Interviewer: The site centres on an aspartate at the end of an alanine-rich helix, in a DUF493 domain-containing protein from a Lentisphaerota bacterium. The binder is a nanobody, numbered sequentially along its chain.

The target is: MQPFAIDEAEVYPATHHFRIIITAGSASRGAIEALLADFTVASPLQAGHASAGGRYQSLQVAVHLPCRADHLRLDQALRAIKGVRILL

The starting binder is: QVQLQESGGGLVQAGGSLRLSCAKSGRSFGTNTVGWFRQAPGKEREFVAAINLDSGRTNYADSVKGRFTILRDKGMNTAYLQMNSLEPEDTAVYYCAALALSEDGLDLTFFWGQGTQVTVSS

How do they meet?

Designer: Every structure and outcome here is a model's prediction, plausible but unverified by measurement. That aspartate, target D38, takes hydrogen bonds from the binder's T31 and T33 in CDR1 and N52 in CDR2. Also in CDR2, R57 bonds to target T40 and N59 to target E33. From CDR3, L99 rests on target L35, F110 on G30, A31 and A34, and L108 on A77 in a second helix.

Interviewer: Hypothetically, would T33V make this binder worse or better at binding?

Designer: Worse, by prediction. Binder T33 touches target A34 and hydrogen-bonds to D38. Valine keeps the shape but lacks the hydroxyl, and the mutant has no reliable placement on the target. The lost bond probably matters in this setting. The starting design remains the incumbent, our best so far.

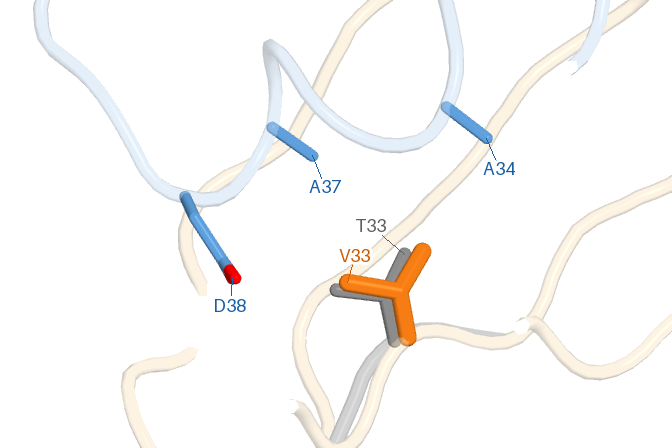
Binder T33V near target A34, A37 and D38, with the old side chain gray, the new one orange and target residues blue. Only one of the repeated predictions is pictured each time, with dashes for its possible hydrogen bonds; the text goes by what most predictions agree on, which may be fewer bonds.

Interviewer: Is T31D/N59K a predicted upgrade or downgrade?

Designer: A large downgrade. Binder T31 bonds to target D38, where an aspartate would set like charges together. N59 bonds to target E33, including its backbone, and lysine may be too long to do the same. The model cannot place the mutant with confidence, and either replacement could be responsible.

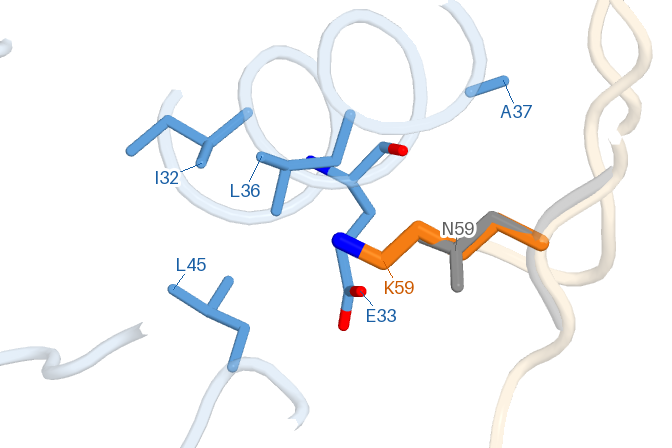
N59K laid onto the earlier pose, near target E33, L36 and A37.

Interviewer: With F110W, would the modelled complex be more or less stable?

Designer: Less stable. Binder F110 lies against target G30, A31 and A34, whose tiny side chains let it approach the helix closely. Tryptophan yields no dependable pose, perhaps because its larger ring holds the surfaces apart.

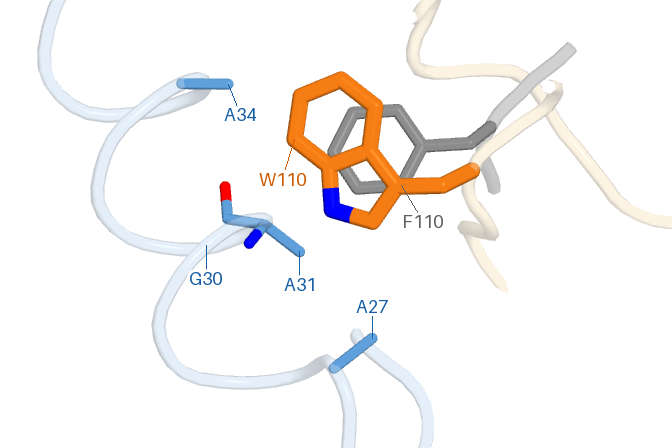
F110W beside target A27, G30, A31 and A34.

Interviewer: Can D107L/F110W out-bind the incumbent in the model?

Designer: No, it falls short. Binder D107, in CDR3, only grazes target A80, so leucine may have little to grip. The pose is again uncertain, and leucine does not make up for the tryptophan.

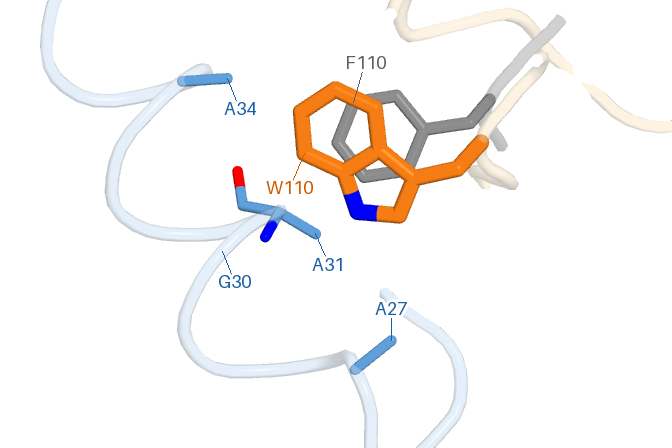
The F110W replacement of this double mutant, with target G30, A31 and A34.

Interviewer: Could I order N52R/L108I without expecting to lose binding?

Designer: No, predicted binding drops. Binder N52 bonds to target D38. Arginine offers a complementary charge but may be too long for that gap, while isoleucine moves the branch point of L108, which sits on target A77. With no trustworthy pose, I cannot separate the two.

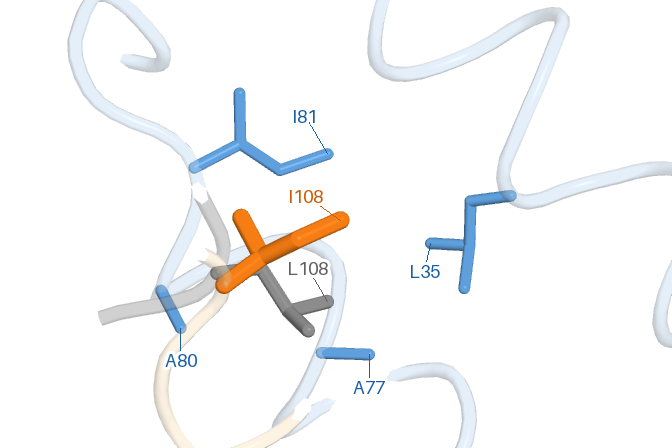
L108I superposed on the earlier pose, near target L35, A77, A80 and I81.

Interviewer: In the model, does I51W/R57Q/N59G/L108I tighten or loosen the complex?

Designer: It loosens it greatly, leaving no settled arrangement. Glycine removes the side chain that bonds to target E33, glutamine shortens the one reaching T40, and tryptophan adds bulk where binder I51 just brushes target A37. Disturbing so much of CDR2 is a plausible cause, though isoleucine at 108 may contribute.

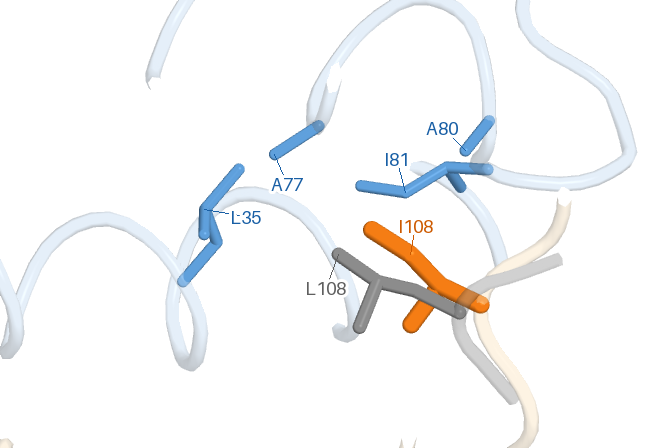
L108I from this mutant, overlaid on the earlier pose beside target A77, A80 and I81.

Interviewer: Would L108T/F110L be expected to make binding worse or better?

Designer: Better, and it becomes the incumbent. Where L108 lay on target A77, T108 packs against I81 and forms backbone-to-backbone hydrogen bonds with A80 and K82. L110 keeps target G30 and A31 but gives up A34, and binder L99 gains A31. Smaller side chains may let CDR3 settle closer, though neither replacement can be credited alone. The gain comes despite binder T33 losing its bond to D38, N59 losing one to E33, and R57 nearing the like charge of target R73.

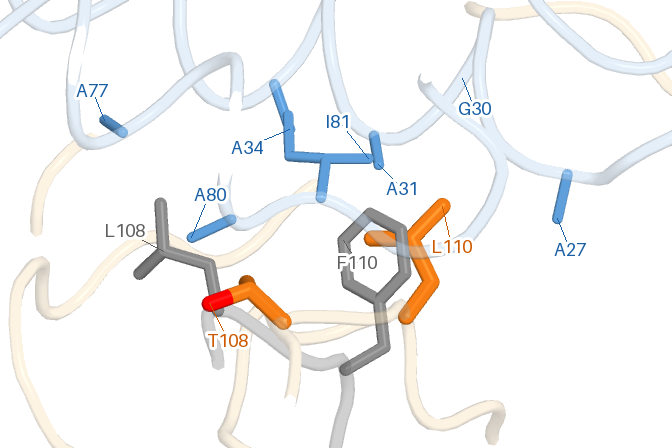
L108T/F110L with target G30, A31, A77, A80 and I81.

Interviewer: Does the model rate L110V an upgrade or a downgrade?

Designer: A steep downgrade, with no convincing pose. Binder L110 reaches target G30 and A31. Valine is shorter and branches next to the backbone, so it probably cannot span that distance. Shrinking this position evidently has a limit.

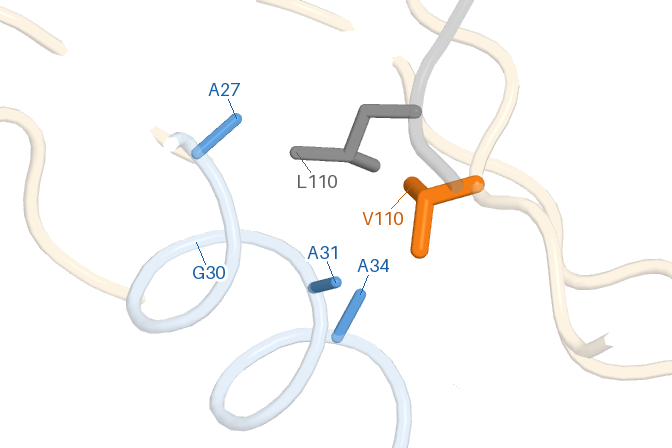
L110V facing target A27, G30, A31 and A34.

Interviewer: If N52I/N59Y went in, would the predicted complex gain or lose stability?

Designer: It would lose a great deal. Binder N52 bonds to target D38, and N59 bonds to the backbone of E33 while touching A37. Isoleucine has no side-chain donor, and tyrosine is much bulkier than asparagine. The placement is unresolved, so these are only likely reasons.

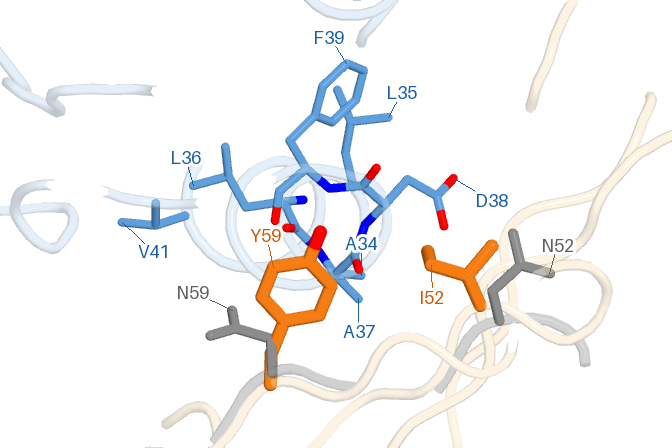
N52I/N59Y laid onto the earlier pose, near target A34, A37 and D38.

Interviewer: Is S28T predicted to out-bind the incumbent?

Designer: Yes, and it is carried forward. Neither serine nor threonine at this CDR1 position touches the target steadily, so direct contact does not explain it. Elsewhere, binder T33 regains its bond to D38 while leaving A34, N59 regains its bond to E33, and R57 shifts from D38 to A37, away from target R73. The added methyl might influence the loop's shape.

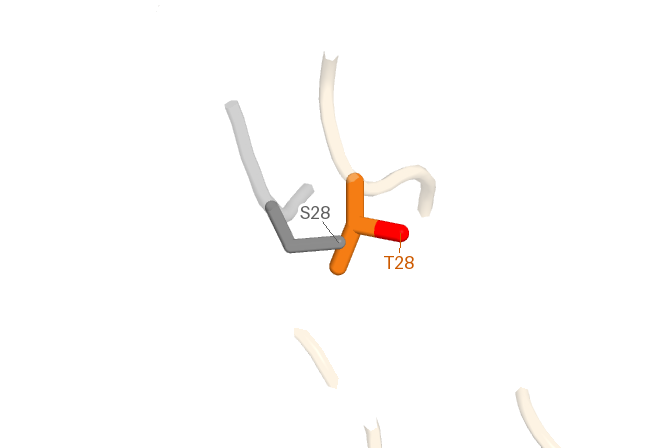
S28T, with no target residue close enough to draw.

Interviewer: Could I order N52S and expect binding to hold?

Designer: No, computed binding falls sharply. Serine still bonds to target D38, but binder T33 loses its bond there, N59 loses one to E33, and T108 loses one it now makes to the backbone of A77. New contacts with target A31 and K82 do not compensate. In this setting, the shorter side chain seems to shift the whole fit.

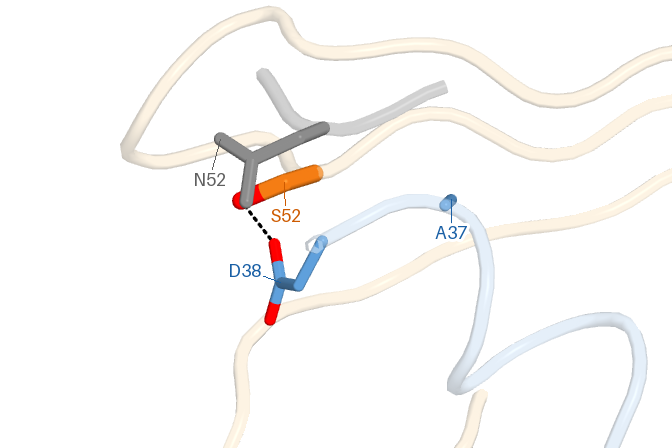
N52S next to target A37 and D38.

Interviewer: Does D104H/T108A tighten or loosen the computed complex?

Designer: It loosens it considerably. Binder A108 keeps the backbone bond to target A80 and the packing on A80 and I81, but has no hydroxyl to offer the backbone of A77. In CDR3, D104 skims target Q76 and histidine makes no lasting contact. I suspect the missing hydroxyl, although this mutant does not isolate it.

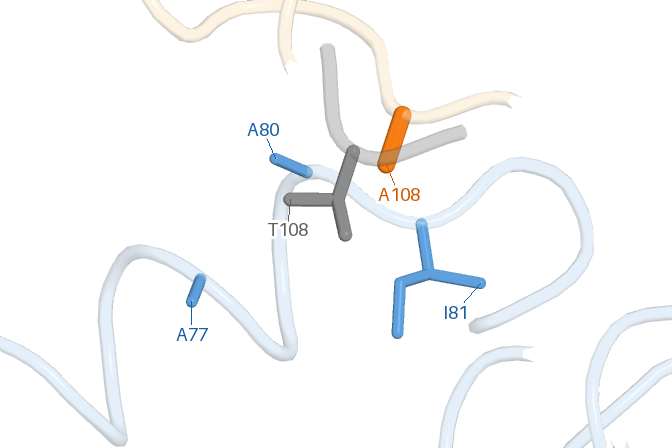
T108A against target A77, A80 and I81.

Interviewer: Would T33V/N52S/T108L/L110F make predicted binding worse or better?

Designer: Much worse. The restored F110 covers target G30, A31 and A34 again, and L108 packs on A77, A80 and I81 but forfeits threonine's bond to A77. Binder V33 trades its bond to D38 for packing on A34 and D38, while S52 keeps a bond to D38. Packing spreads and hydrogen bonds disappear, so touching more of the target is apparently not enough.

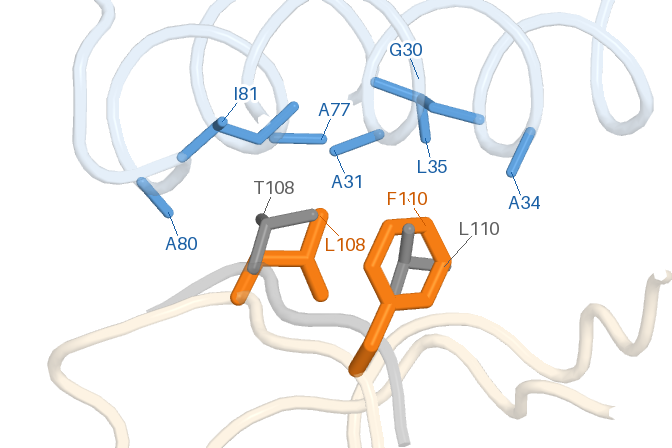
T108L/L110F with target G30, A31, A34, A77, A80 and I81.

Interviewer: For modelled binding, is T33S/A50G/T108Q/L110M an upgrade or a downgrade?

Designer: A major downgrade, without a credible pose. Serine keeps a hydroxyl for target D38, but glycine removes the methyl that binder A50, in CDR2, sets against A34. Glutamine and methionine put longer, more flexible chains where T108 and L110 meet the two helices. Any of these could contribute.

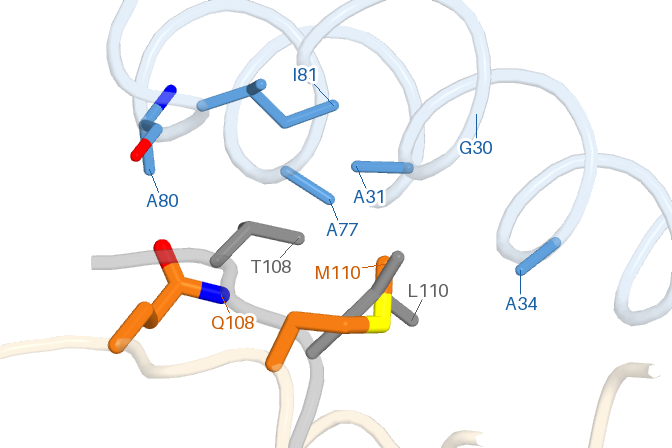
T108Q/L110M superposed on the earlier pose, near target G30, A31, A77, A80 and I81.

Interviewer: With T33V/N52S/A100V/E103R, is the predicted complex more or less stable?

Designer: More stable, so this is the new incumbent. Binder V33 packs on target A34 and A37 instead of bonding to D38, S52 only brushes A37 and D38, and R57 leaves A37. Positions 100 and 103 in CDR3 make no steady contact before or after.

T33V and N52S each lose ground singly, and also together alongside L108 and F110. Here they may allow a fit that favors packing on the alanines, or V100 and R103 may act through loop shape or charge. The contacts do not decide which.

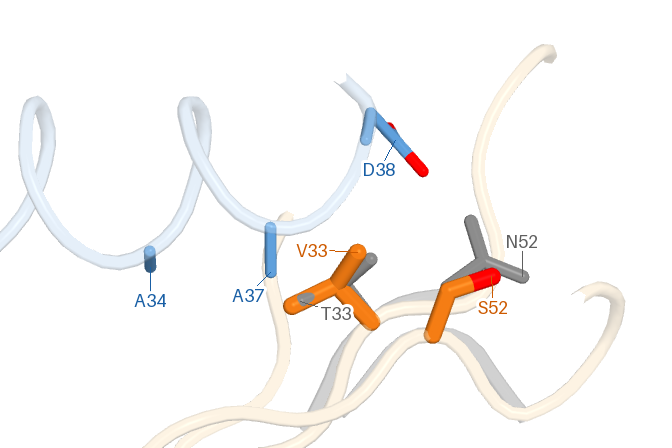
T33V/N52S beside target A34, A37 and D38.

Interviewer: Can S52E beat the incumbent on predicted binding?

Designer: No, it falls far short. Binder S52 sits at the edge of target A37 and D38. Glutamate would bring bulk and a negative charge next to that aspartate, which may be why no clear pose emerges.

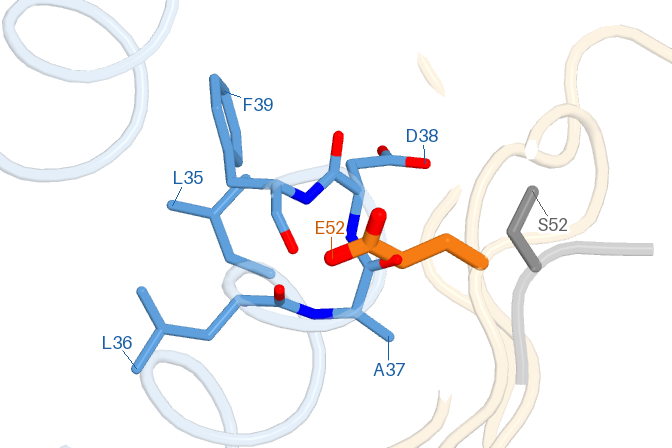
S52E overlaid on the earlier pose, near target A37, D38 and F39.

Interviewer: Would you expect S52G to be safe to order?

Designer: No, predicted binding drops steeply and the placement becomes doubtful. Serine's faint contacts with target A37 and D38 hardly explain that. Glycine may make CDR2 too flexible, so being small does not seem sufficient here.

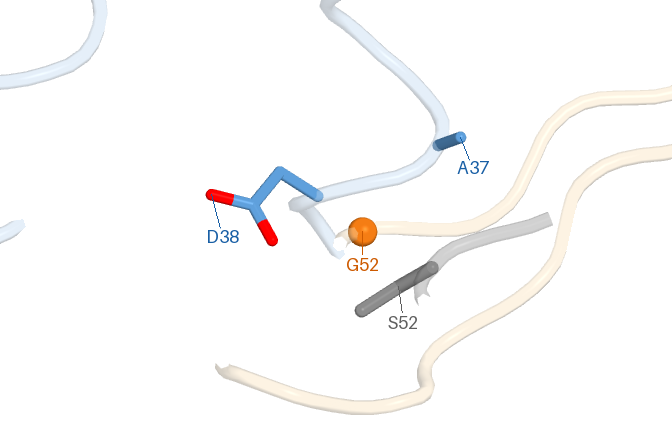
S52G alongside target A37 and D38.

Interviewer: In the model, does A50L tighten or loosen the complex?

Designer: It loosens it markedly. Binder A50 now touches target A34 and A37 only lightly, which might suggest a gap to fill. Leucine gives no reliable pose, however, so I infer that the helix passes too close to admit it.

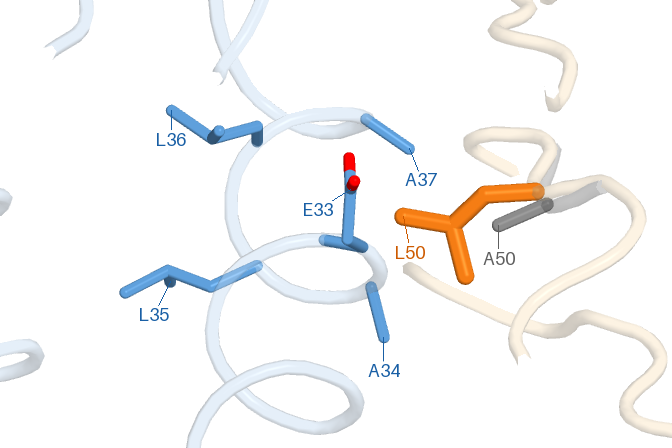
A50L laid onto the earlier pose, near target E33, A34 and A37.

Interviewer: Would R57L/G105S/T108A/L110Y make computed binding worse or better?

Designer: Far worse, and the model cannot position it confidently. Binder R57 packs on target F39 and bonds to T40, and T108 bonds to the backbone of A77. Leucine and alanine cannot supply those bonds. Tyrosine adds bulk near target A31, and serine adds a side chain where G105, in CDR3, skirts Q76 and A80. The individual effects are inseparable.

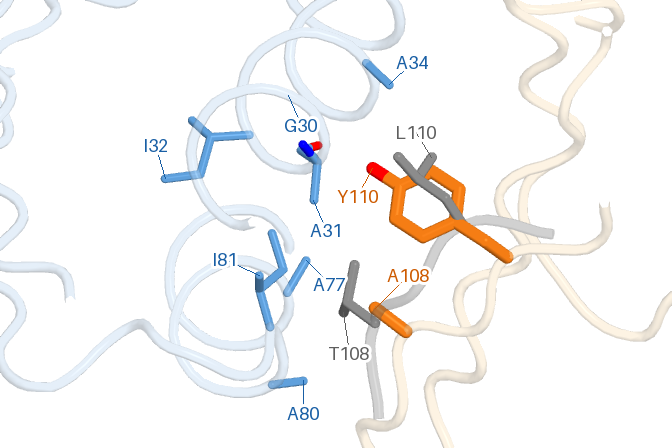
T108A/L110Y with target G30, A31, A34, A77, A80 and I81.

Interviewer: Which design comes out best overall?

Designer: The one carrying S28T/T33V/N52S/A100V/E103R/L108T/F110L. Its predicted binding is far better than the start's, and its interface is modelled with confidence.

Its sequence is: QVQLQESGGGLVQAGGSLRLSCAKSGRTFGTNVVGWFRQAPGKEREFVAAISLDSGRTNYADSVKGRFTILRDKGMNTAYLQMNSLEPEDTAVYYCAALVLSRDGLDTTLFWGQGTQVTVSS

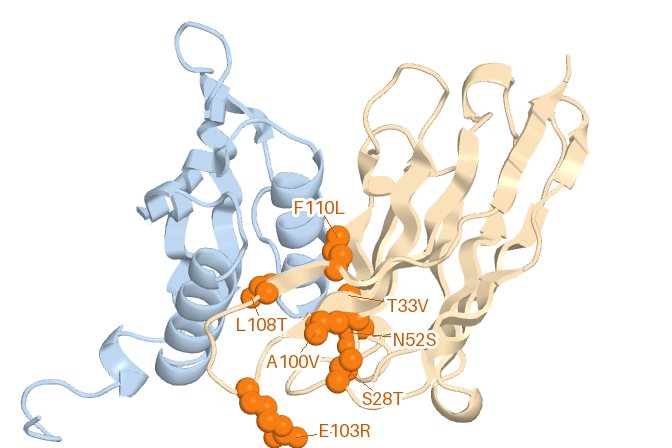
The whole final complex, with the target pale blue, the binder pale orange and side chains that differ from the start as orange spheres.

Interviewer: What does this target want from a binder?

Designer: The predictions favor modest hydrophobic side chains against its alanine-rich helix: binder V33 on A34 and A37, L99 on A34 and L35, and L110 on A31. In the framework, binder F37 covers target G30 and F47 meets E33. Around these, the predictions favor polar anchors: binder T31 to D38, R57 to T40 and N59 to E33. On the second helix, threonine at binder 108 combines hydrogen bonds to the backbone of A77 and A80 with packing on A80 and I81.

Binder position 50 seems to need alanine's small size, and 52 a short polar side chain. V33 and S52 are supported only in company with V100, R103, T108 and L110. The predictions argue against acidic residues beside target D38, bulk at binder 50, tryptophan or valine at 110, glycine at 52, and giving up the anchoring hydrogen bonds at 57, 59 and 108.